# Fitting a minibinder to a spondin domain

How does a binder grip a surface made mostly of loops, where prolines, glycines and serines lie among acidic side chains? Nonpolar groups have only small patches to rest on, while polar groups must give up water to find a partner. This is the problem posed by a site on our target, a spondin domain-containing protein from Gammaproteobacteria.

Target sequence: MLSQTHFPRALGLSALVVLGLSACGSDNTKPTESAVDTPEPVQYRYQVTLTNLTQAQPLSPIAGVLHQQGQFWRIGEPASGALETLAEGGDNSAFLANTEVIAHYGGEAPISPGHTDEFTLSVEDVADSKLTLATMLVNTNDAFTGVNAVDLTPLAAGQSISLYGHGYDAGTEGNSELAQFIPGPAGMGEGFNAIRDDTNFVALHPGVVSADDGLAQSALGAQHRFDNPVIKVVITRIE

Starting binder, a helical design of 77 residues: MKKEFTKEEKEEIKKEMREQWKFLKKKYPGDPEMALIGIFFKGFKLLGREPVRRYIEKNGLDPKEFDVDKFLEEVLN

This is the structural model for those sequences.
Amino acid sequence: MLSQTHFPRALGLSALVVLGLSACGSDNTKPTESAVDTPEPVQYRYQVTLTNLTQAQPLSPIAGVLHQQGQFWRIGEPASGALETLAEGGDNSAFLANTEVIAHYGGEAPISPGHTDEFTLSVEDVADSKLTLATMLVNTNDAFTGVNAVDLTPLAAGQSISLYGHGYDAGTEGNSELAQFIPGPAGMGEGFNAIRDDTNFVALHPGVVSADDGLAQSALGAQHRFDNPVIKVVITRIE
Amino acid sequence: MKKEFTKEEKEEIKKEMREQWKFLKKKYPGDPEMALIGIFFKGFKLLGREPVRRYIEKNGLDPKEFDVDKFLEEVLN
């Protein structure tokens, strides 16, 4: 439940800049000629890496956002429409456009197993950002991973935090339309979501069931299974 | 439902898909499967999932033989 958001502004006392021209005898006394400089905005920059820890789950283009309020999912509650769209088809556009977002990164390519994506996020004069990342596990119906509303306030310049992300089930898709688009052994067939129904809430993902696990119609092999954690995230404040 | 694109929209889509394909081949130079996954995500965003699904259903998949211009011709025409 998001409440009405307000944000304090960093105080920039911007007073009148008054040049001291009084050498010519004007006696209308203004404040002494000291100029009050407007402070330059304070930059908060974060370098983020996300490493795909899975054996055979490509991750969809990342949605990475900074925000000050709220969470993007809760265990036991329905997925938002933006999260549903991301988890079912890897489309991060609605996630990135959420009105709570104050800075974002949209990945331009999937992240292969064992590889890392790296990007930066920046805001001016906001010391209390939270970071949320989300990305789809491509060889699934609606599994996603990420980190949710990570408080960056304690992070001083030069410091890092590390987190692990779990696989989650968005609880929204009843069949595996996306599996038909996956090239190689995992793709071109019916989905594999025969073992779970649409639960209508976000939960930890139980992993995929493959033909090697006894689901004969599954297009997936044992290599597509995953266990938690599925990602590692490192966040470094660089300014 | 079929998405109808104007002539200008079609040309912009073709430009974006060709640029993305060039980028993906450079990013994944020994991994045609990853490049193909990447271009289909771009297709989902620009075209919707149904046109991409229909292309795959009709033509099958061979990551090594994927031709972005053939794809665009079939999906946009």
């Amino acid at each position: 439940m998001l409440s009405q958001t307000h944000f304090p502004r960093a105080l920039g006392l911007s007073a009148l800049v008054v040049l001291g021209l009084s050498a010519c005898g004007s006696d209308n006394t203004k404040p002494t000629e000291s100029a009050v400089d407007t402070p330059e905005p304070v930059q908060y920059r974060y370098q983020v890496t996300l490493t795909n820890l899975t054996q055979a789950q490509p991750l969809s283009p990342i949605a990475g956002v900074l925000h000050q309020q709220g969470q993007f999912w809760r265990i036991g509650e329905p997925a938002s429409g933006a999260l549903e769209t991301l988890a079912e088809g890897g489309d991060n556009s609605a996630f990135l456009a959420n009105t709570e977002v104050i800075a974002h990164y949209g990945g331009e390519a999937p992240i292969s197993p064992g590889h890392t994506d790296e990007f930066t996020l920046s805001v001016e004069d906001v010391a209390d950002s939270k970071l949320t990342l989300a990305t789809m596990l491509v060889n699934t119906n609606d599994a996603f991973t990420g980190v949710n509303a990570v408080d960056l306030t304690p992070l001083a310049a030069g410091q890092s935090i590390s987190l692990y992300g779990h696989g989650y089930d968005a609880g929204t898709e009843g069949n595996s339309e996306l599996a038909q688009f996956i090239p190689g052994p995992a793709g071109m067939g019916e989905g594999f979501n025969a073992i779970r129904d649409d639960t209508n809430f976000v939960a930890l993902h139980p992993g995929v069931v493959s033909a090697d696990d006894g689901l004969a119609q599954s297009a997936l092999g044992a290599q597509h299974r995953f266990d938690n954690p599925v990602i590692k995230v490192v966040i470094t404040r660089i300014e | 439902m079929k998405k109808e694109f104007t002539k200008e929209e079609k040309e912009e889509i073709k430009k974006e898909m060709r640029e993305q394909w060039k980028f993906l081949k450079k990013k994944y130079p020994g991994d045609p499967e990853m490049a193909l996954i990447g271009i289909f995500f771009k297709g989902f965003k620009l075209l919707g999932r149904e046109p991409v699904r229909r292309y795959i259903e009709k033509n099958g998949l061979d990551p090594k033989e994927f031709d972005v211009d053939k794809f665009l011709e079939e999906v946009l025409n």

All structures and outcomes here are computed, so they predict binding rather than measure it. Each candidate is made from the incumbent, the best design so far, and compared with it.

## Tyr28 to Phe

Problem: What happens when Tyr28, in a binder loop, becomes Phe?

Solution: The modelled interface improves, and Phe28 is carried forward. Tyrosine hydrogen-bonds to the backbone of target Pro110, whereas phenylalanine packs against Ala109 and Pro110. Binder Phe23 also gains target Glu108 and Ala109, while binder Glu33 loses target Pro183. Nonpolar packing seems worth more here than the hydrogen bond.

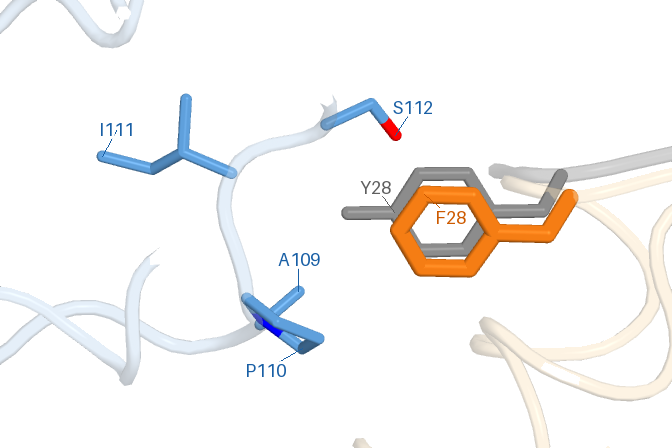
Tyr28 to Phe beside target Ala109 and Pro110, with the old side chain gray, the new orange and target residues blue. In every panel, a dashed line is a polar contact in that particular model; only those that persist from model to model count as bonds in the text.

## Ile37 to Tyr

Problem: How does Ile37 to Tyr fare in the binder's second helix?

Solution: It scores below the incumbent, so Ile37 stays. On the target, tyrosine keeps Pro58, loses Pro110, packs against Val138, Gly184 and Pro185, and hydrogen-bonds to Asn139. Burying a bulky, polar ring may cost more than these contacts repay.

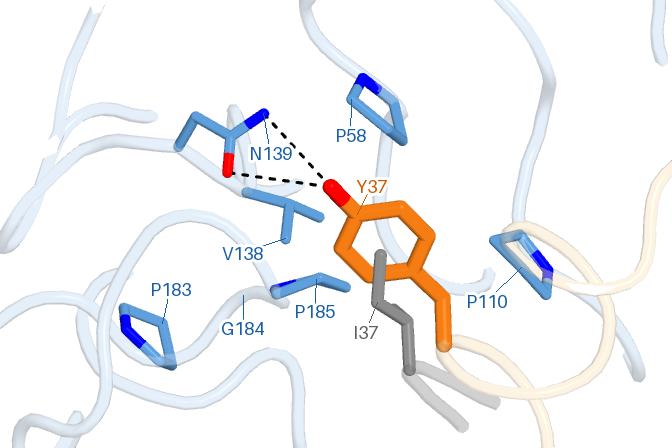
Ile37 to Tyr among target Pro58, Pro110 and Asn139.

## Phe41 to Leu

Problem: What does Phe41 to Leu do on the same helix?

Solution: It brings a predicted gain and is kept. Phenylalanine spans target Ser60, Pro61, Gly89, Gly90 and Val138. Leucine retains only Ser60, but binder Lys45 now reaches target Asp91. Perhaps the smaller side chain lets the helix settle more comfortably.

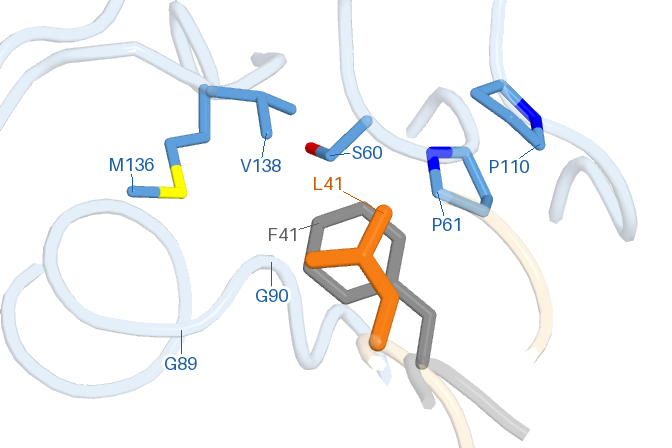
Phe41 to Leu near target Ser60, Pro61 and Val138.

## Gln20 to Phe

Problem: In the binder's first helix, does Gln20 to Phe matter?

Solution: The score hardly moves, and Gln20 remains. A hydrogen bond to the backbone of target Glu108 gives way to a glancing contact, suggesting that this bond contributes little.

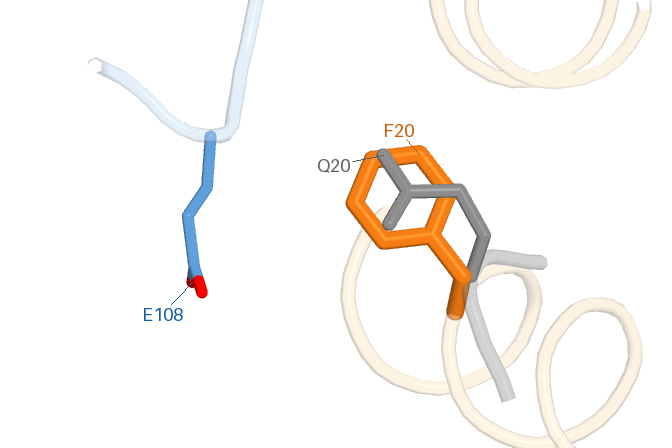
Gln20 to Phe beside target Glu108.

## Gln20 to Arg

Problem: And if Gln20 becomes a positively charged Arg?

Solution: This candidate is less likely to bind, by the model, and is dropped. Like glutamine, arginine hydrogen-bonds to the backbone of target Glu108. No salt bridge appears, so its charge may go uncompensated.

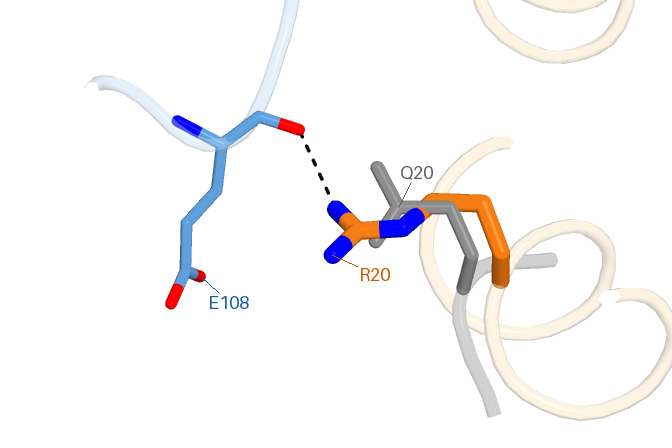
Gln20 to Arg beside target Glu108.

## Ile37 to Thr and Arg53 to Met

Problem: What comes of pairing Ile37 to Thr with Arg53 to Met, in the binder's third helix?

Solution: The pair scores about level with the incumbent and is not adopted. Thr37 keeps target Pro185 but trades Pro58 and Pro110 for Val138. Position 53 moves from target Gln180 and Met188 to Pro183. The effects could be small or could cancel.

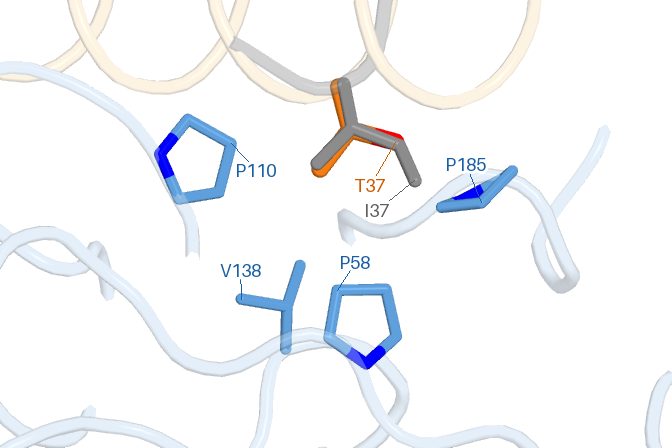
Ile37 to Thr near target Pro58, Val138 and Pro185.

## Lys45 to Gln

Problem: What if Lys45 to Gln removes a charge from the binder's second helix?

Solution: The prediction is essentially unchanged, so Lys45 stays. Either side chain rests against target Asp91, and binder Phe44 picks up target Phe181. The positive charge appears dispensable.

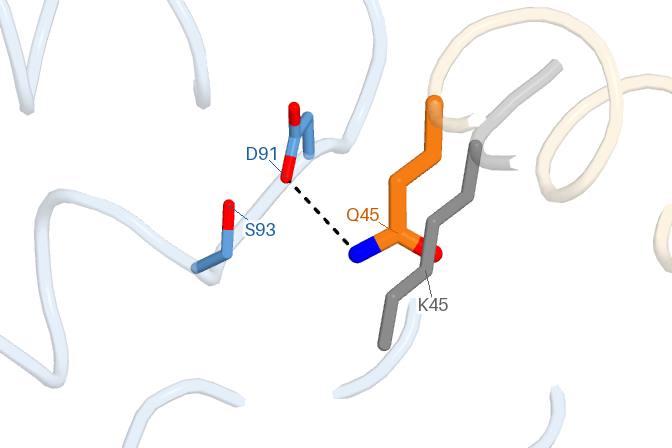
Lys45 to Gln by target Asp91 and Ser93.

## Phe28 to Met and Glu33 to Leu

Problem: How does the binder respond to Phe28 to Met in the loop plus Glu33 to Leu in the second helix?

Solution: The predicted loss is large, and both are discarded. In the incumbent, Phe28 meets target Ala109 and Pro110, and Glu33 meets target Pro185. The candidate cannot be placed reliably on the target, so contacts cannot tell us which substitution is responsible.

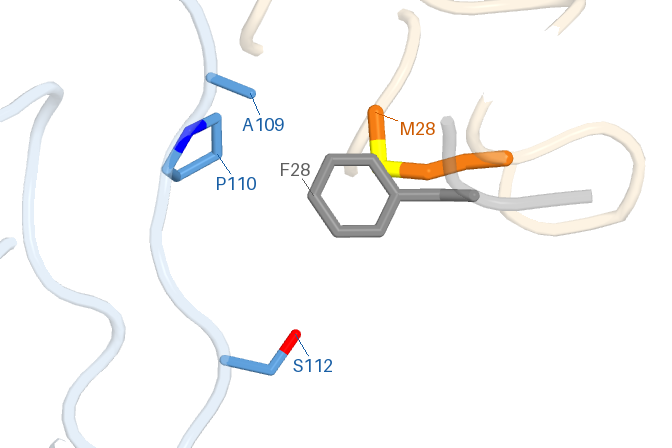
Phe28 to Met, overlaid on the incumbent's pose, near target Ala109 and Pro110.

## Met34 to Leu and Lys45 to Gly

Problem: What follows from Met34 to Leu with Lys45 to Gly, both in the binder's second helix?

Solution: The modelled interface deteriorates sharply, and the incumbent stands. Leu34 keeps target Pro110 and Ser112 but loses Pro58, Gly45 only grazes target Asp91, and the binder shifts position. Leucine's shorter reach or glycine's tendency to loosen helices could be to blame.

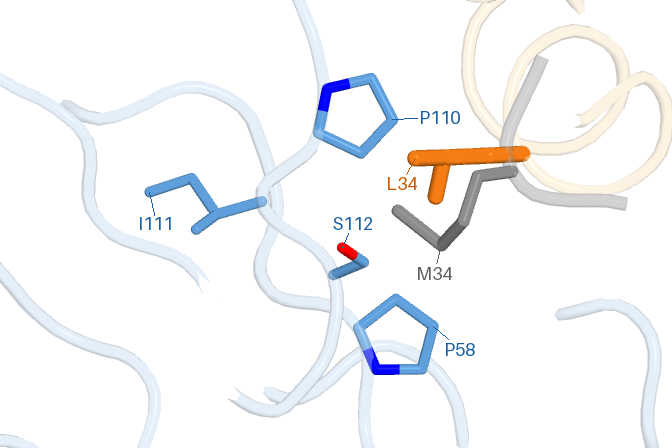
Met34 to Leu among target Pro58, Pro110 and Ser112.

## Glu57 to Lys

Problem: Does Glu57 to Lys, a charge reversal in the binder's third helix, register?

Solution: Scarcely, by the score, and Glu57 is retained. Packing against target Met188 is replaced by a faint touch on Glu190, while binder Arg49 settles against target Glu88. Neither charge seems preferred.

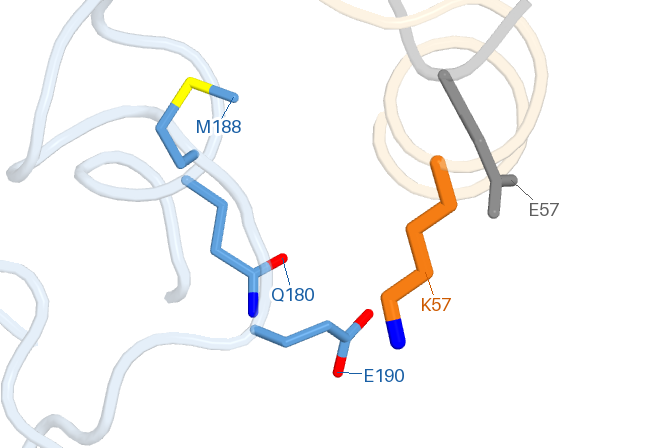
Glu57 to Lys near target Met188 and Glu190.

## Leu41 to Tyr

Problem: Back in the binder's second helix, what about Leu41 to Tyr?

Solution: It is far inferior by the score, so Leu41 stays. Tyrosine extends beyond target Ser60 to Pro61, Gly89, Gly90 and Val138, as phenylalanine does, and binder Lys45 loses target Asp91. Both rings touch more yet score below leucine, which suggests crowding.

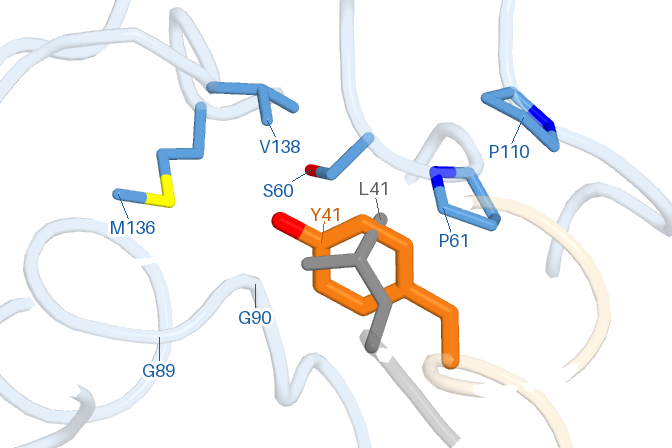
Leu41 to Tyr near target Ser60, Gly89 and Val138.

## Ile56 to Val

Problem: What is the effect of Ile56 to Val in the binder's third helix?

Solution: Binding is about as likely, by the model, and Ile56 remains. The shorter valine loses target Met188 and finds no lasting partner, so that contact is probably peripheral.

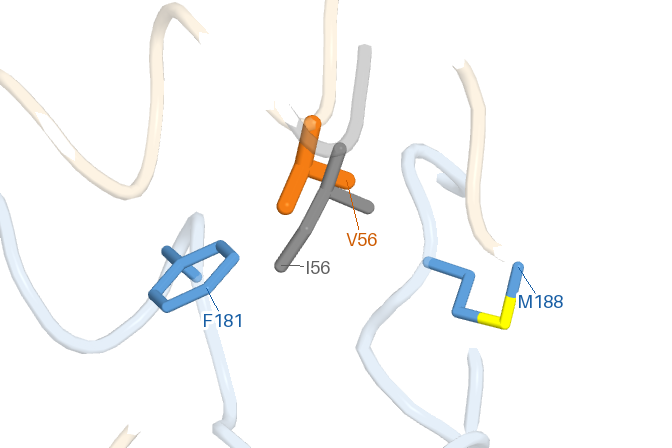
Ile56 to Val near target Phe181 and Met188.

## Phe28 to Val and Asp31 to Asn

Problem: Where do two binder loop substitutions, Phe28 to Val and Asp31 to Asn, lead?

Solution: The candidate scores far below the incumbent and is set aside. Val28 lets go of target Ala109 and Pro110, and binder Phe23 and Lys27 also lose Ala109. Asn31 turns a slight contact with target Ser112 into a hydrogen bond, while binder Leu24 and Arg49 gain target Ala109 and Glu88, respectively. Losing the ring is the likelier cause, though neither substitution is tested alone.

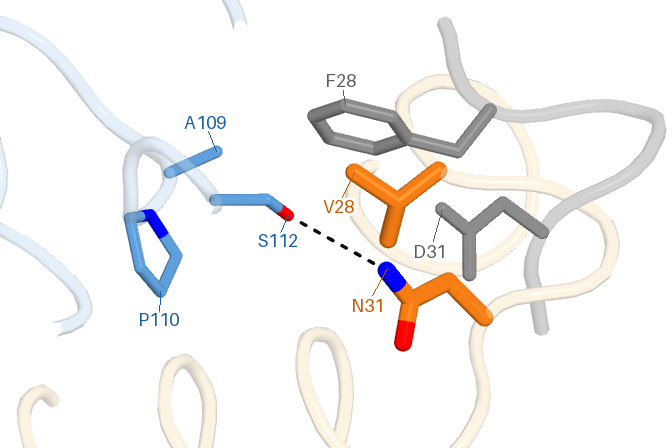
Phe28 to Val and Asp31 to Asn beside target Ala109, Pro110 and Ser112.

## Arg49 to Phe

Problem: How does Arg49 to Phe play out in the binder's third helix?

Solution: There is no clear predicted change, and it is not kept. Arginine merely brushes target Glu88 and Phe181, while phenylalanine lies against Gly89, apparently to little benefit.

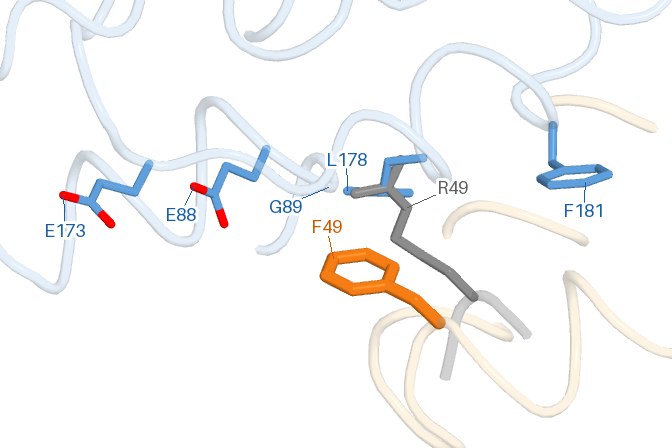
Arg49 to Phe near target Glu88, Gly89 and Phe181.

## Arg49 to Leu and Gly60 to Asn

Problem: What of Arg49 to Leu together with Gly60 to Asn, in a binder loop?

Solution: The candidate is superior by the score, and both substitutions are kept. Leu49 packs against target Glu88, which arginine only skims. Neither Gly60 nor Asn60 holds a target contact. The new packing may explain the gain, but an effect of Asn60 on the binder's own shape cannot be excluded.

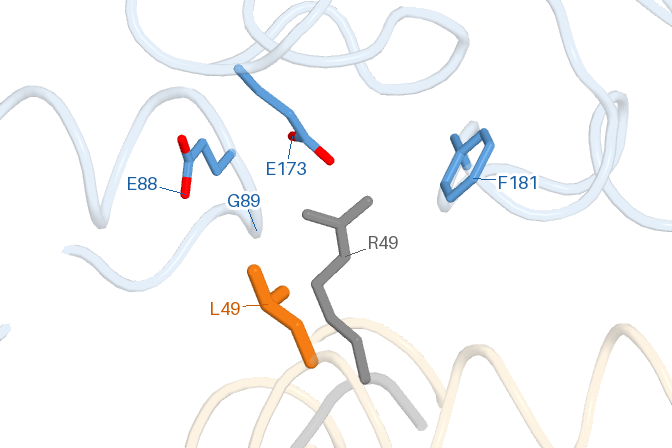
Arg49 to Leu near target Glu88 and Phe181.

## What this target asks of a binder

The best design combines Tyr28 to Phe, Phe41 to Leu, Arg49 to Leu and Gly60 to Asn, and it scores far above the start, with a confidently predicted interface.

Final sequence: MKKEFTKEEKEEIKKEMREQWKFLKKKFPGDPEMALIGIFLKGFKLLGLEPVRRYIEKNNLDPKEFDVDKFLEEVLN

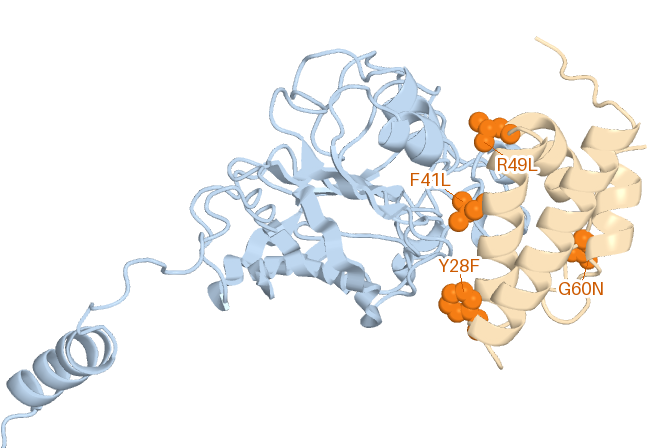
The final complex, with the target pale blue, the binder pale orange and substituted side chains as orange spheres.

The predictions favor nonpolar cover for the target's Glu108 to Pro110 stretch, supplied by binder Phe23 and Phe28, with Lys27 alongside. Binder Met34 spans target Pro58, Pro110 and Ser112, and Ile37 joins it at Pro58. At binder position 41 they favor leucine, which in the final design meets target Ser60, Pro110 and Val138. Binder Phe44, Lys45 and Leu49 line target Gly89, Asp91 and Glu88, respectively, although Leu49 is supported only in company with Asn60.

They disfavor aromatic rings at binder position 41, tyrosine at 28 or 37, arginine at 20, and the paired substitutions that remove Phe28 or Met34. On this surface, a well-sized nonpolar side chain appears to count for more than extra contacts or hydrogen bonds.